Side-chain replacements in a nanobody directed at a PilZ domain

A tryptophan, lying directly after an arginine on a β-strand, marked the site studied on a PilZ domain-containing protein from Pseudomonadota. Methionine and leucine side chains extended the nonpolar surface around it. The binder was a nanobody (VHH) of 117 residues. All complexes described here were modelled, and all binding outcomes were predicted from them rather than measured.

The target sequence was: MPAAKVASYVRRQPRWECDVEVVVEDDCGRELMGRVANMSDGGFMAECEEKVRLGSIVEVRVPGRGRLRAEVRWVLGWRFGAMILSETPEG

The starting nanobody sequence was: QVQLQESGGGLVQPGGSLRLSCAASGSSVSSAFVGWYRQAPGKQREPVAISLTASQTYYAEPVKGRFTISRDNAQNKVYLQMNSLKPEDTAVYYCWLFQGWRDPASWGQGTQVTVSS

The two are predicted to dock like this:
């Protein structure tokens, strides 16, 4: 590796369009109805019935997949994009 | 290093149109999320339009139906077509590029749009 390089990226994340109803738990513990419309291995875009706070940590329950813990990286109205921090599969 | 340069701002009457352009270097707009934010005097910078892919494009409610974001991948540019402009659209408009979830977003220097009679 180059000596001055900082490897800070998670790359090659294919994105896919989707339409999955989810429950979003915001940083205040409110459970909000939401919908994930775009997902990749590193992050997702969702719509939510209430505005989520930029920079906050949310937990998203995705049917058939589990719980995603994510950091909100951008907000546009009721839409937000978030970086996936961890995933707890449903067993 | 990503650099973004906006152009196309100016003074326009209510009901008029402007097209903003953003030239990107150091990153490909085809592989990034791109967008436009604006900041009016005394207000926080707010998103106006965000494009995740060519088919997944989202707009702030006050601009829906009037503004259109688009890309020119060959020229590595992002555009914002602004129609039916209103005085409340007066702001500095910033190009935004988000190339990875773990990277800070890149911003242009801004271009002033003034809507006044």
């Amino acid at each position: 590796m180059p000596a001055a390089k900082v490897a800070s990226y998670v790359r090659r994340q294919p994105r896919w369009e989707c339409d999955v109803e989810v429950v979003v738990e915001d940083d205040c513990g409110r459970e909000l109805m939401g919908r994930v419309a775009n997902m990749s291995d590193g992050g997702f875009m969702a719509e939510c019935e209430e505005k989520v706070r930029l920079g906050s940590i949310v937990e998203v329950r995705v049917p058939g997949r589990g719980r995603l813990r994510a950091e909100v990286r951008w907000v546009l109205g009721w839409r937000f994009g978030a970086m996936i921090l961890s995933e707890t599969p449903e067993g | 290093q990503v650099q973004l340069q906006e152009s196309g701002g100016g003074l326009v009457q209510p009901g008029g149109s402007l097209r903003l352009s953003c030239a990107a270097s150091g990153s490909s707009v085809s592989s990034a999320f791109v967008g436009w934010y604006r900041q009016a005097p005394g207000k926080q910078r707010e998103p106006v339009a965000i494009s995740l892919t060519a088919s997944q494009t989202y707009y702030a409610e006050p601009v829906k139906g009037r503004f259109t974001i688009s890309r020119d991948n060959a020229q590595n540019k992002v555009y914002l077509q602004m129609n039916s402009l209103k005085p409340e659209d007066t702001a500095v408009y910033y190009c935004w590029l988000f190339q990875g979830w773990r990277d800070p977003a890149s911003w242009g220097q801004g271009t002033q749009v003034t809507v006044s009679s």

Residues were numbered sequentially along each chain, without an antibody numbering scheme. In the starting model, binder I50 and L52 of the CDR2 loop and W96 of CDR3 gathered around the target's tryptophan, W74, while binder W101 lay against target G42, G43, F44, R73, G81, A82 and M83. Each mutant was made from, and compared with, the current lead, meaning the best design up to that point.

The first mutant was S31G/F33E/D103A. Binder S31 had made no steady contact, F33 had rested against target R15, and D103 had formed a backbone hydrogen bond with target R73. Against the starting design, the replacements were predicted to leave a poorer binder. No reliable complex emerged, so the loss could not be traced to a particular contact.

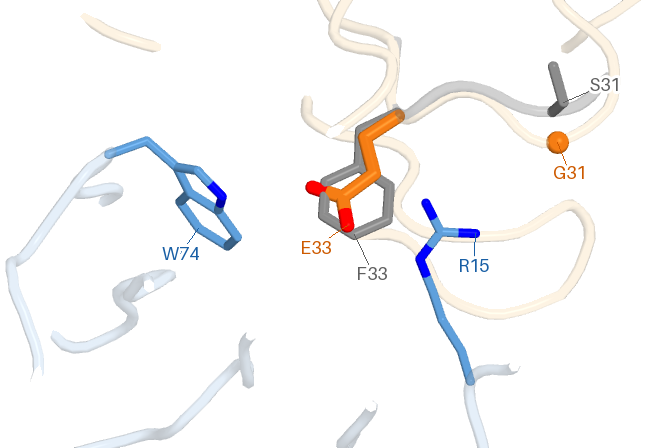
F33E and S31G are shown on the earlier design's pose near target R15 and W74, with old side chains gray, new ones orange and target residues blue. Each close-up shows one of several predicted models, with close polar atoms joined by dashes; only those that persist from model to model count as bonds in the text.

Y58H/R102N/D103A altered the binder's Y58, which had lain against target M45 and R79, its R102, which had touched target M83, and again its D103. So modified, the nanobody was expected to bind less readily. Its placement was uncertain, although the shorter side chains at 58 and 102 may have covered the target methionines less well.

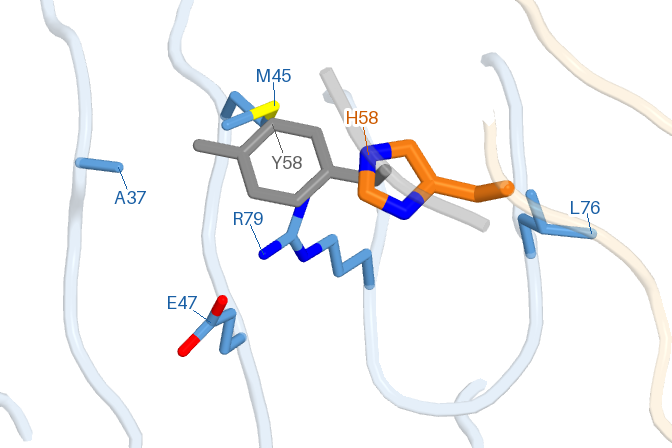
Y58H is shown with target M45, E47, L76 and R79.

F33E/F98R/D103A combined two earlier replacements with one at F98, a CDR3 residue that had leaned on target R73. With these present, the predicted hold on the target loosened, and the model settled on no dependable arrangement. An arginine facing target R73 could have been repelled, but this mutant did not isolate that effect.

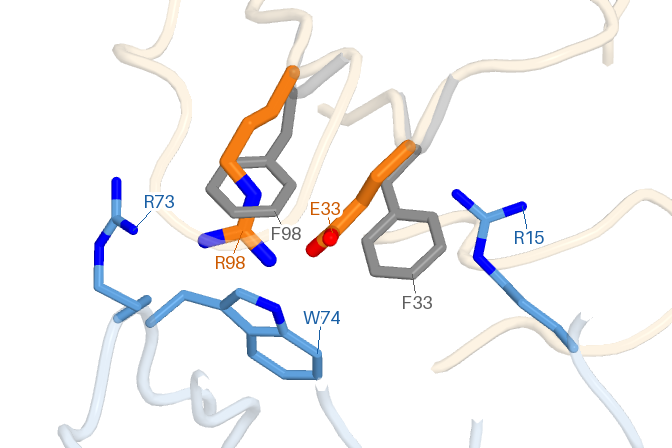
F33E and F98R are laid onto the earlier pose beside target R15, R73 and W74.

I50P/L52V/Y59P fell within CDR2, where I50 had contacted target W74 and L76, L52 had contacted target N38, M45 and W74, and Y59 had grazed target L76. In silico, affinity declined relative to the current lead. No trustworthy pose was obtained. Proline lacks a backbone amide hydrogen and fits poorly in strands, so it may have distorted this face of the nanobody.

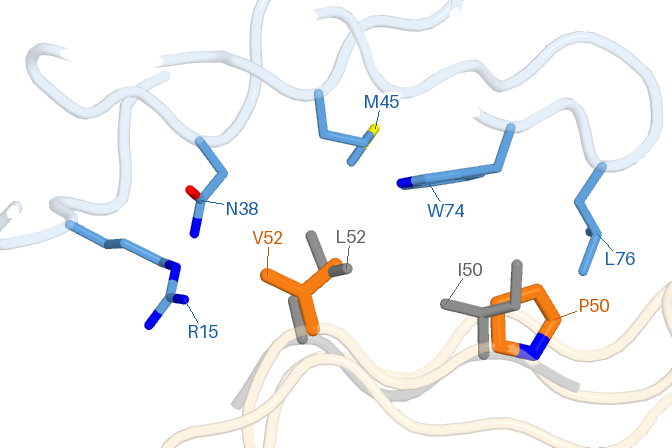
L52V and I50P are laid onto the earlier pose near target N38, M45, W74 and L76.

W96Y/Q99S/R102Q lay in CDR3, where W96 had met target W74, R102 had met target M83, and Q99 had no stable partner. According to the prediction, this made the binder worse at holding the target. The complex was too uncertain to interpret, though a smaller ring against target W74 was one possible cost.

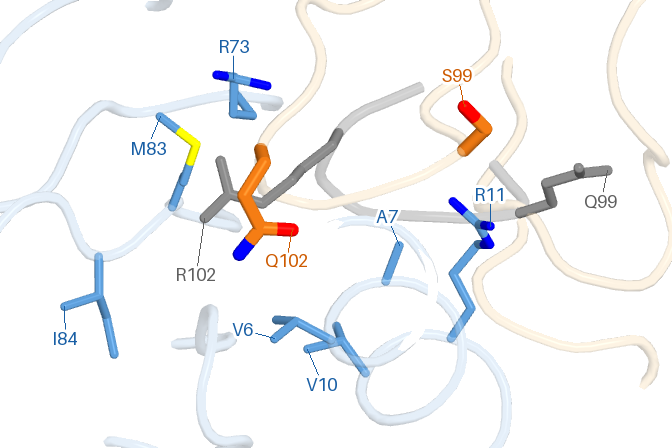
R102Q and Q99S are shown with target R11, R73, M83 and I84.

F33E was then tested alone, exchanging the CDR1 ring beside target R15 for a carboxylate. Computed affinity fell, and no convincing pose remained. A nearby arginine was evidently not enough to make an acid favorable, perhaps because the ring supplied packing or loop support that glutamate could not.

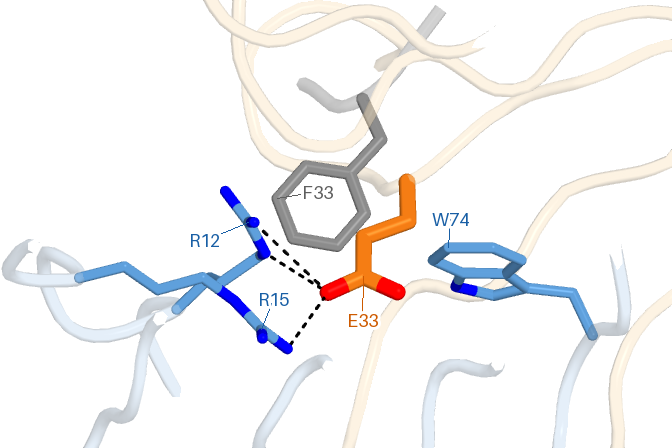
F33E is shown with target R12, R15 and W74.

F33Y/T53S/D103N made conservative changes to the binder residues that had touched target R15, brushed target E17 and hydrogen-bonded to target R73, respectively. Against the current lead, the result was predicted to be a poorer binder. It could not be placed with confidence, and the contacts offered no explanation.

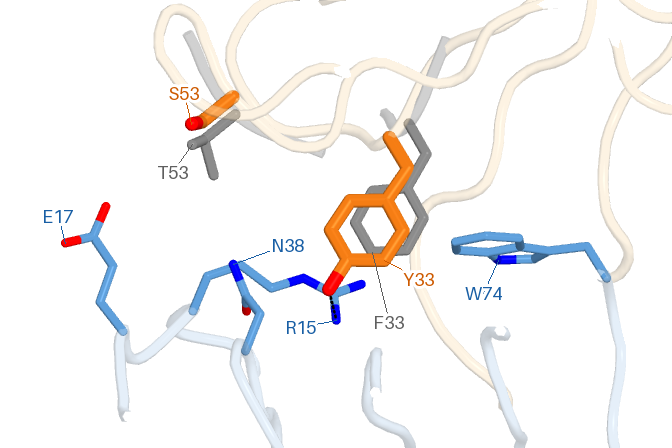
F33Y and T53S are shown with target R15, E17, N38 and W74.

F98M changed only the binder ring that had leaned on target R73. The nanobody was now predicted to bind far more readily, and this mutant became the current lead. M98 lay against the same arginine, so no new partner explained the gain. A flexible methionine may have fitted along the arginine's aliphatic stem better than a rigid ring had.

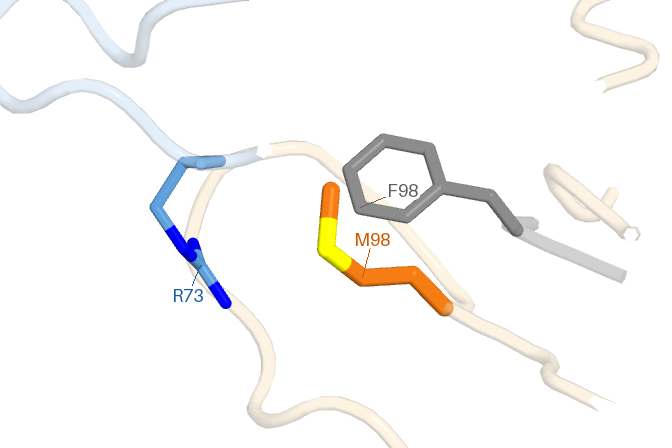
F98M is shown beside target R73.

Q56E/Y58D/M98L altered that methionine together with binder Q56, which had hydrogen-bonded to target N38, and Y58, which had covered target M45 and R79. With these present, the modelled hold loosened greatly. The pose shifted, bringing binder Y37 against target L54 and binder P47 against target V75. Binder L98 still met target R73, but E56 had no steady partner, and D58 left target M45 to touch target L76 and form a salt bridge with target R79. The new ion pair apparently could not make up for the lost contacts and the displacement.

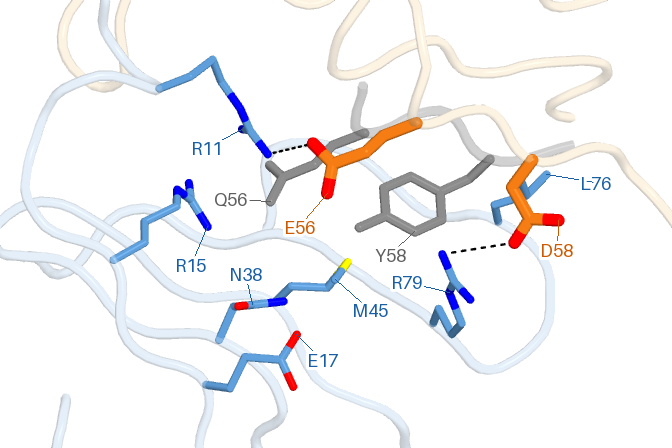
Y58D and Q56E are shown with target N38, M45, L76 and R79.

M98R replaced only the binder methionine lying along target R73. In silico, affinity declined steeply relative to the current lead, and no credible complex was found. Repulsion between the arginines was the likely cause, in keeping with the earlier mutant that carried F98R.

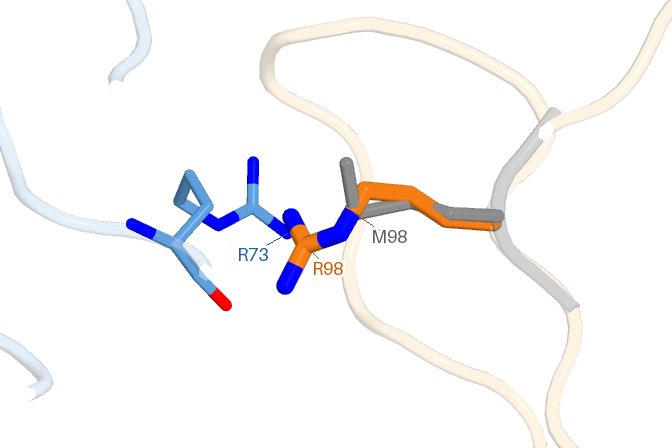
M98R is laid onto the earlier pose beside target R73.

In Q56E/Y58F/A105D, the binder's Q56 had bonded to target N38, its Y58 had covered target M45 and R79, and its A105 had only skimmed target R73. According to the prediction, the set made the binder better at holding the target, and it was carried forward with M98 as the current lead. E56 and F58 kept their predecessors' contacts, while D105 formed a salt bridge with target R73. Binder W101 regained packing against that arginine, and binder F33 lost its contact with target R15. The salt bridge was a plausible source of the gain, but none of these replacements was tested alone.

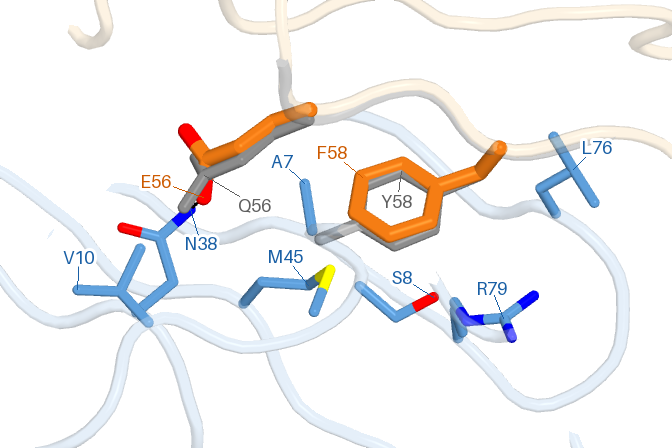
Y58F and Q56E are shown near target N38, M45 and R79, with the old binder laid onto the new pose.

S55T added a methyl group to a CDR2 residue that had no lasting contact with the target. Predicted affinity held steady, and the replacement was not kept. The threonine likewise found no partner, which probably explained its lack of effect.

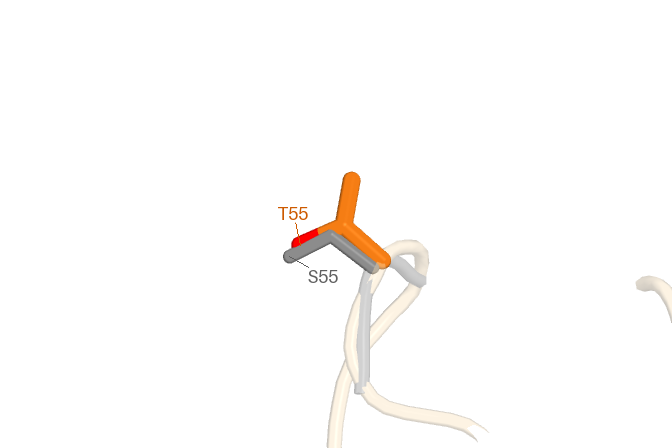
S55T is shown with the old binder laid onto the new pose and no target residue close enough to draw.

L52F/E56I/R102F placed hydrophobic side chains where binder L52 had touched target W74, E56 had bonded to target N38, and R102 had both rested on target M83 and bonded to the backbone of target I84. Against the current lead, it was predicted to be a far poorer binder. Its position was unresolved. Neither isoleucine nor phenylalanine can make side-chain hydrogen bonds of this kind, and a ring at 52 may have crowded target W74.

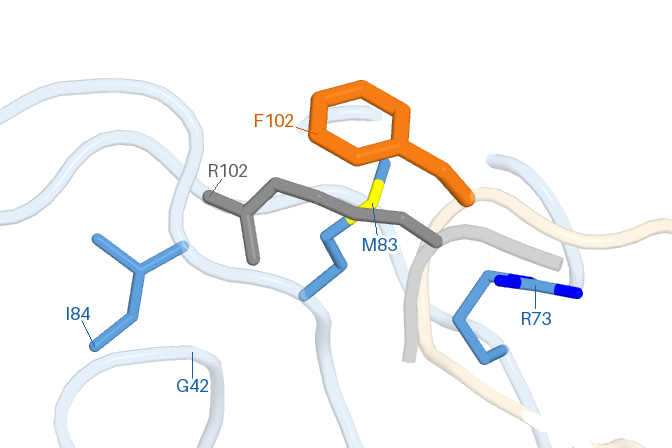
R102F is laid onto the earlier pose near target G42, R73, M83 and I84.

L52I/E56D/F58L changed the CDR2 residues facing target W74, target N38, and target M45 and R79, respectively. The nanobody was expected to bind about as before, and the current lead was retained. I52 touched target M45 and W74, L58 touched target W74 and R79, and D56 lost the hydrogen bond and merely brushed target M45. The nonpolar contacts seemed able to rearrange, and the bond to target N38 appeared dispensable in this setting.

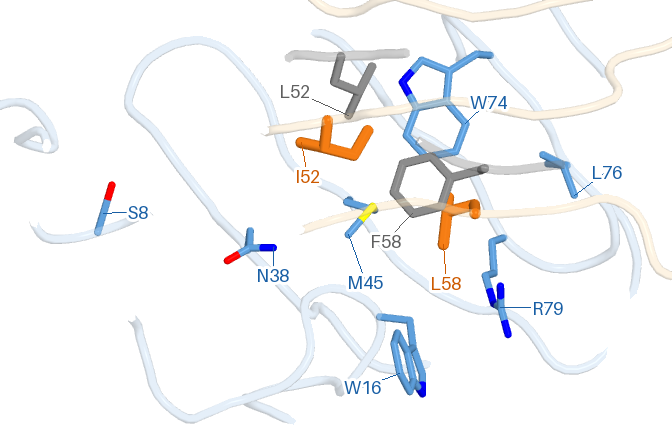
F58L and L52I are shown with target N38, M45, W74 and R79.

S55Y/F58R/Y59F involved the binder's unengaged S55, its F58 against target M45 and R79, and its Y59 at the edge of target L76. With these present, the predicted hold loosened sharply. Y55 still had no steady contact and F59 still only grazed target L76. R58 kept the old packing partners but brought a positive charge close to target R79, making repulsion the most likely explanation.

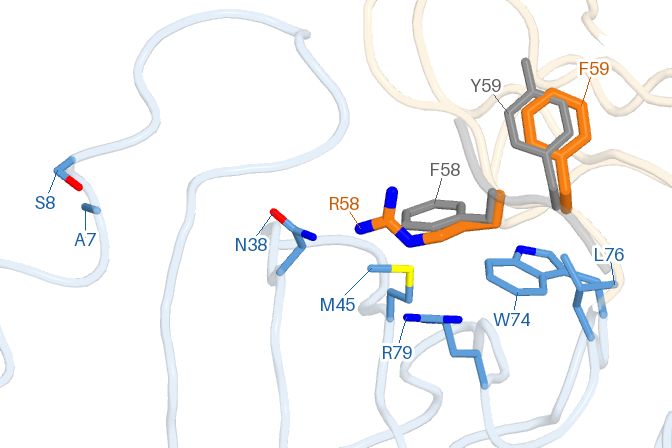
F58R and Y59F are shown with target M45, W74, L76 and R79.

E56Q/F58Y/M98R restored the starting residues opposite target N38, M45 and R79, and replaced the methionine on target R73. In silico, affinity dropped far below that of the current lead. No reliable pose was produced, as with every mutant bearing arginine at 98, which again suggested a charge conflict with target R73.

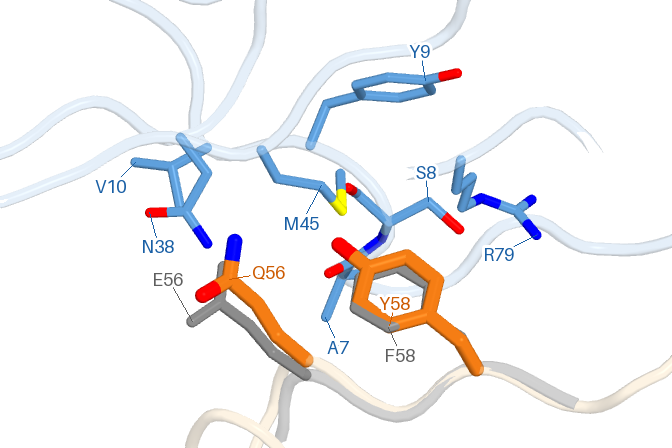
F58Y and E56Q are laid onto the earlier pose near target N38, M45 and R79.

L52R/S55G/F58Y changed the binder leucine on target W74, the free serine at 55, and the ring on target M45 and R79. According to the prediction, this made the binder much worse at holding the target. The model could not place it dependably. Since tyrosine at 58 had been accommodated in earlier leads, a charge forced against a nonpolar patch at 52 was the stronger suspect, though glycine may also have loosened the loop.

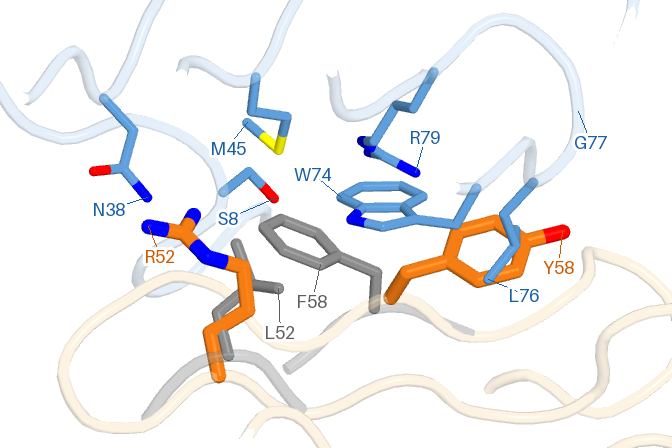
F58Y and L52R are laid onto the earlier pose near target M45, W74, L76 and R79.

Q99E introduced an acid at a CDR3 position that had lacked a steady partner. Computed affinity was essentially unchanged, and the current lead stood. E99 made only glancing contact with target R11, probably too little for the opposite charges to matter.

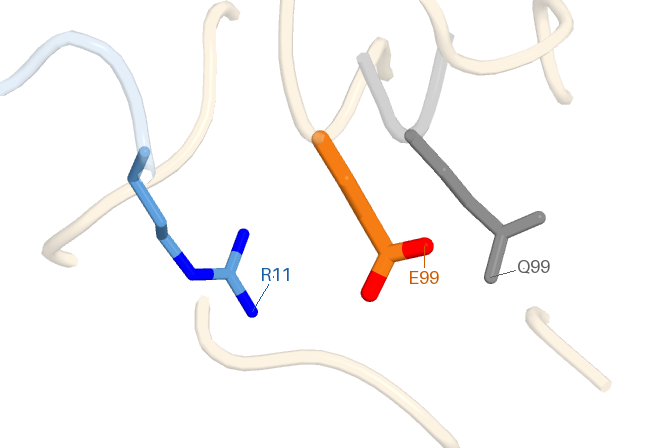
Q99E is shown beside target R11.

E56L/F58Y/W101F altered the binder's contacts with target N38, M45 and R79, along with the tryptophan spread over target G42 to F44, R73, and G81 to M83. Against the current lead, it was predicted to leave a poorer binder. F101 kept most of those contacts and the backbone hydrogen bond to target R73, but no longer packed against that arginine. L56 scarcely reached target N38, while Y58 retained its partners. The smaller ring at 101 may have been responsible, although the lost hydrogen bond at 56 and the added hydroxyl at 58 could not be excluded.

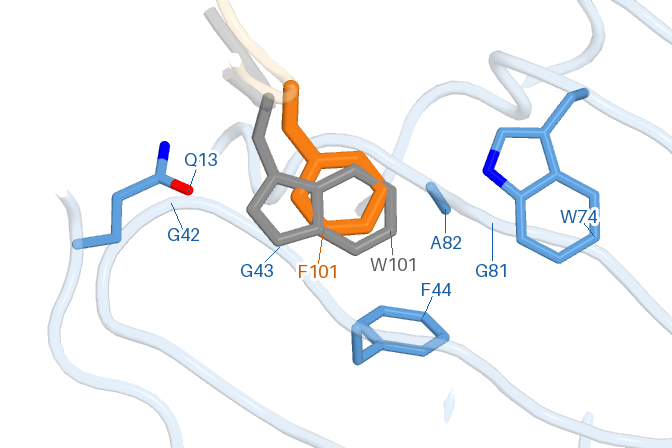
W101F is shown among target G42, G43, F44, G81 and A82, with the old binder laid onto the new pose.

The best design overall carried Q56E/Y58F/F98M/A105D. It was predicted to bind far better than the starting nanobody, and its interface was modelled with moderate confidence.

Its sequence was: QVQLQESGGGLVQPGGSLRLSCAASGSSVSSAFVGWYRQAPGKQREPVAISLTASETFYAEPVKGRFTISRDNAQNKVYLQMNSLKPEDTAVYYCWLMQGWRDPDSWGQGTQVTVSS

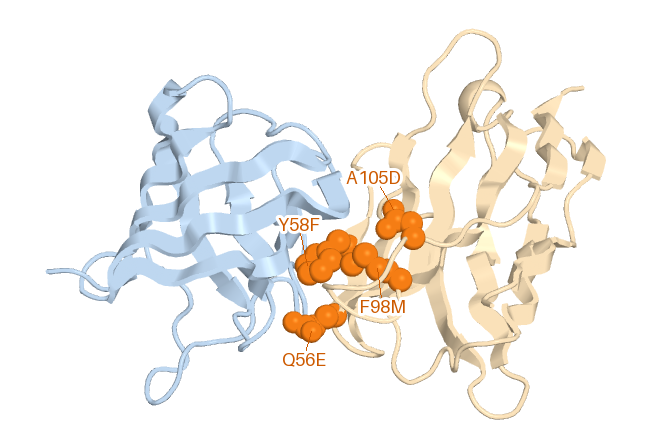
The whole final complex is shown with the target pale blue, the binder pale orange and the side chains that differ from the start as orange spheres.

Taken together, the predictions favored a binder whose CDR3 surrounded target R73. Methionine at 98 gave the only gain attributable to a single replacement. It was accompanied by backbone hydrogen bonds from W101 and D103 and by a salt bridge from aspartate at 105, whose separate value remained untested. The best design also kept tryptophan at 101 over the target's glycine-rich patch and arginine at 102 against target M83 and I84. Around target W74, L76 and M45, the models favored nonpolar side chains, supplied by binder P47, I50, L52, F58 and W96, with isoleucine at 52 and leucine at 58 tolerated in combination. A polar residue at 56 could bond to target N38, while modest changes at 55 and 99 made little difference.

The predictions argued most clearly against arginine at binder position 98, facing target R73, and also against glutamate at 33. With less certainty, because the replacements came in groups, they disfavored a charge of either sign at 58, arginine or a bulky ring at 52, prolines at 50 and 59, a smaller ring at 96 or 101, and the loss of R102 or D103. Although the target presented several arginines, added acids were favored only where they left the nonpolar packing in place.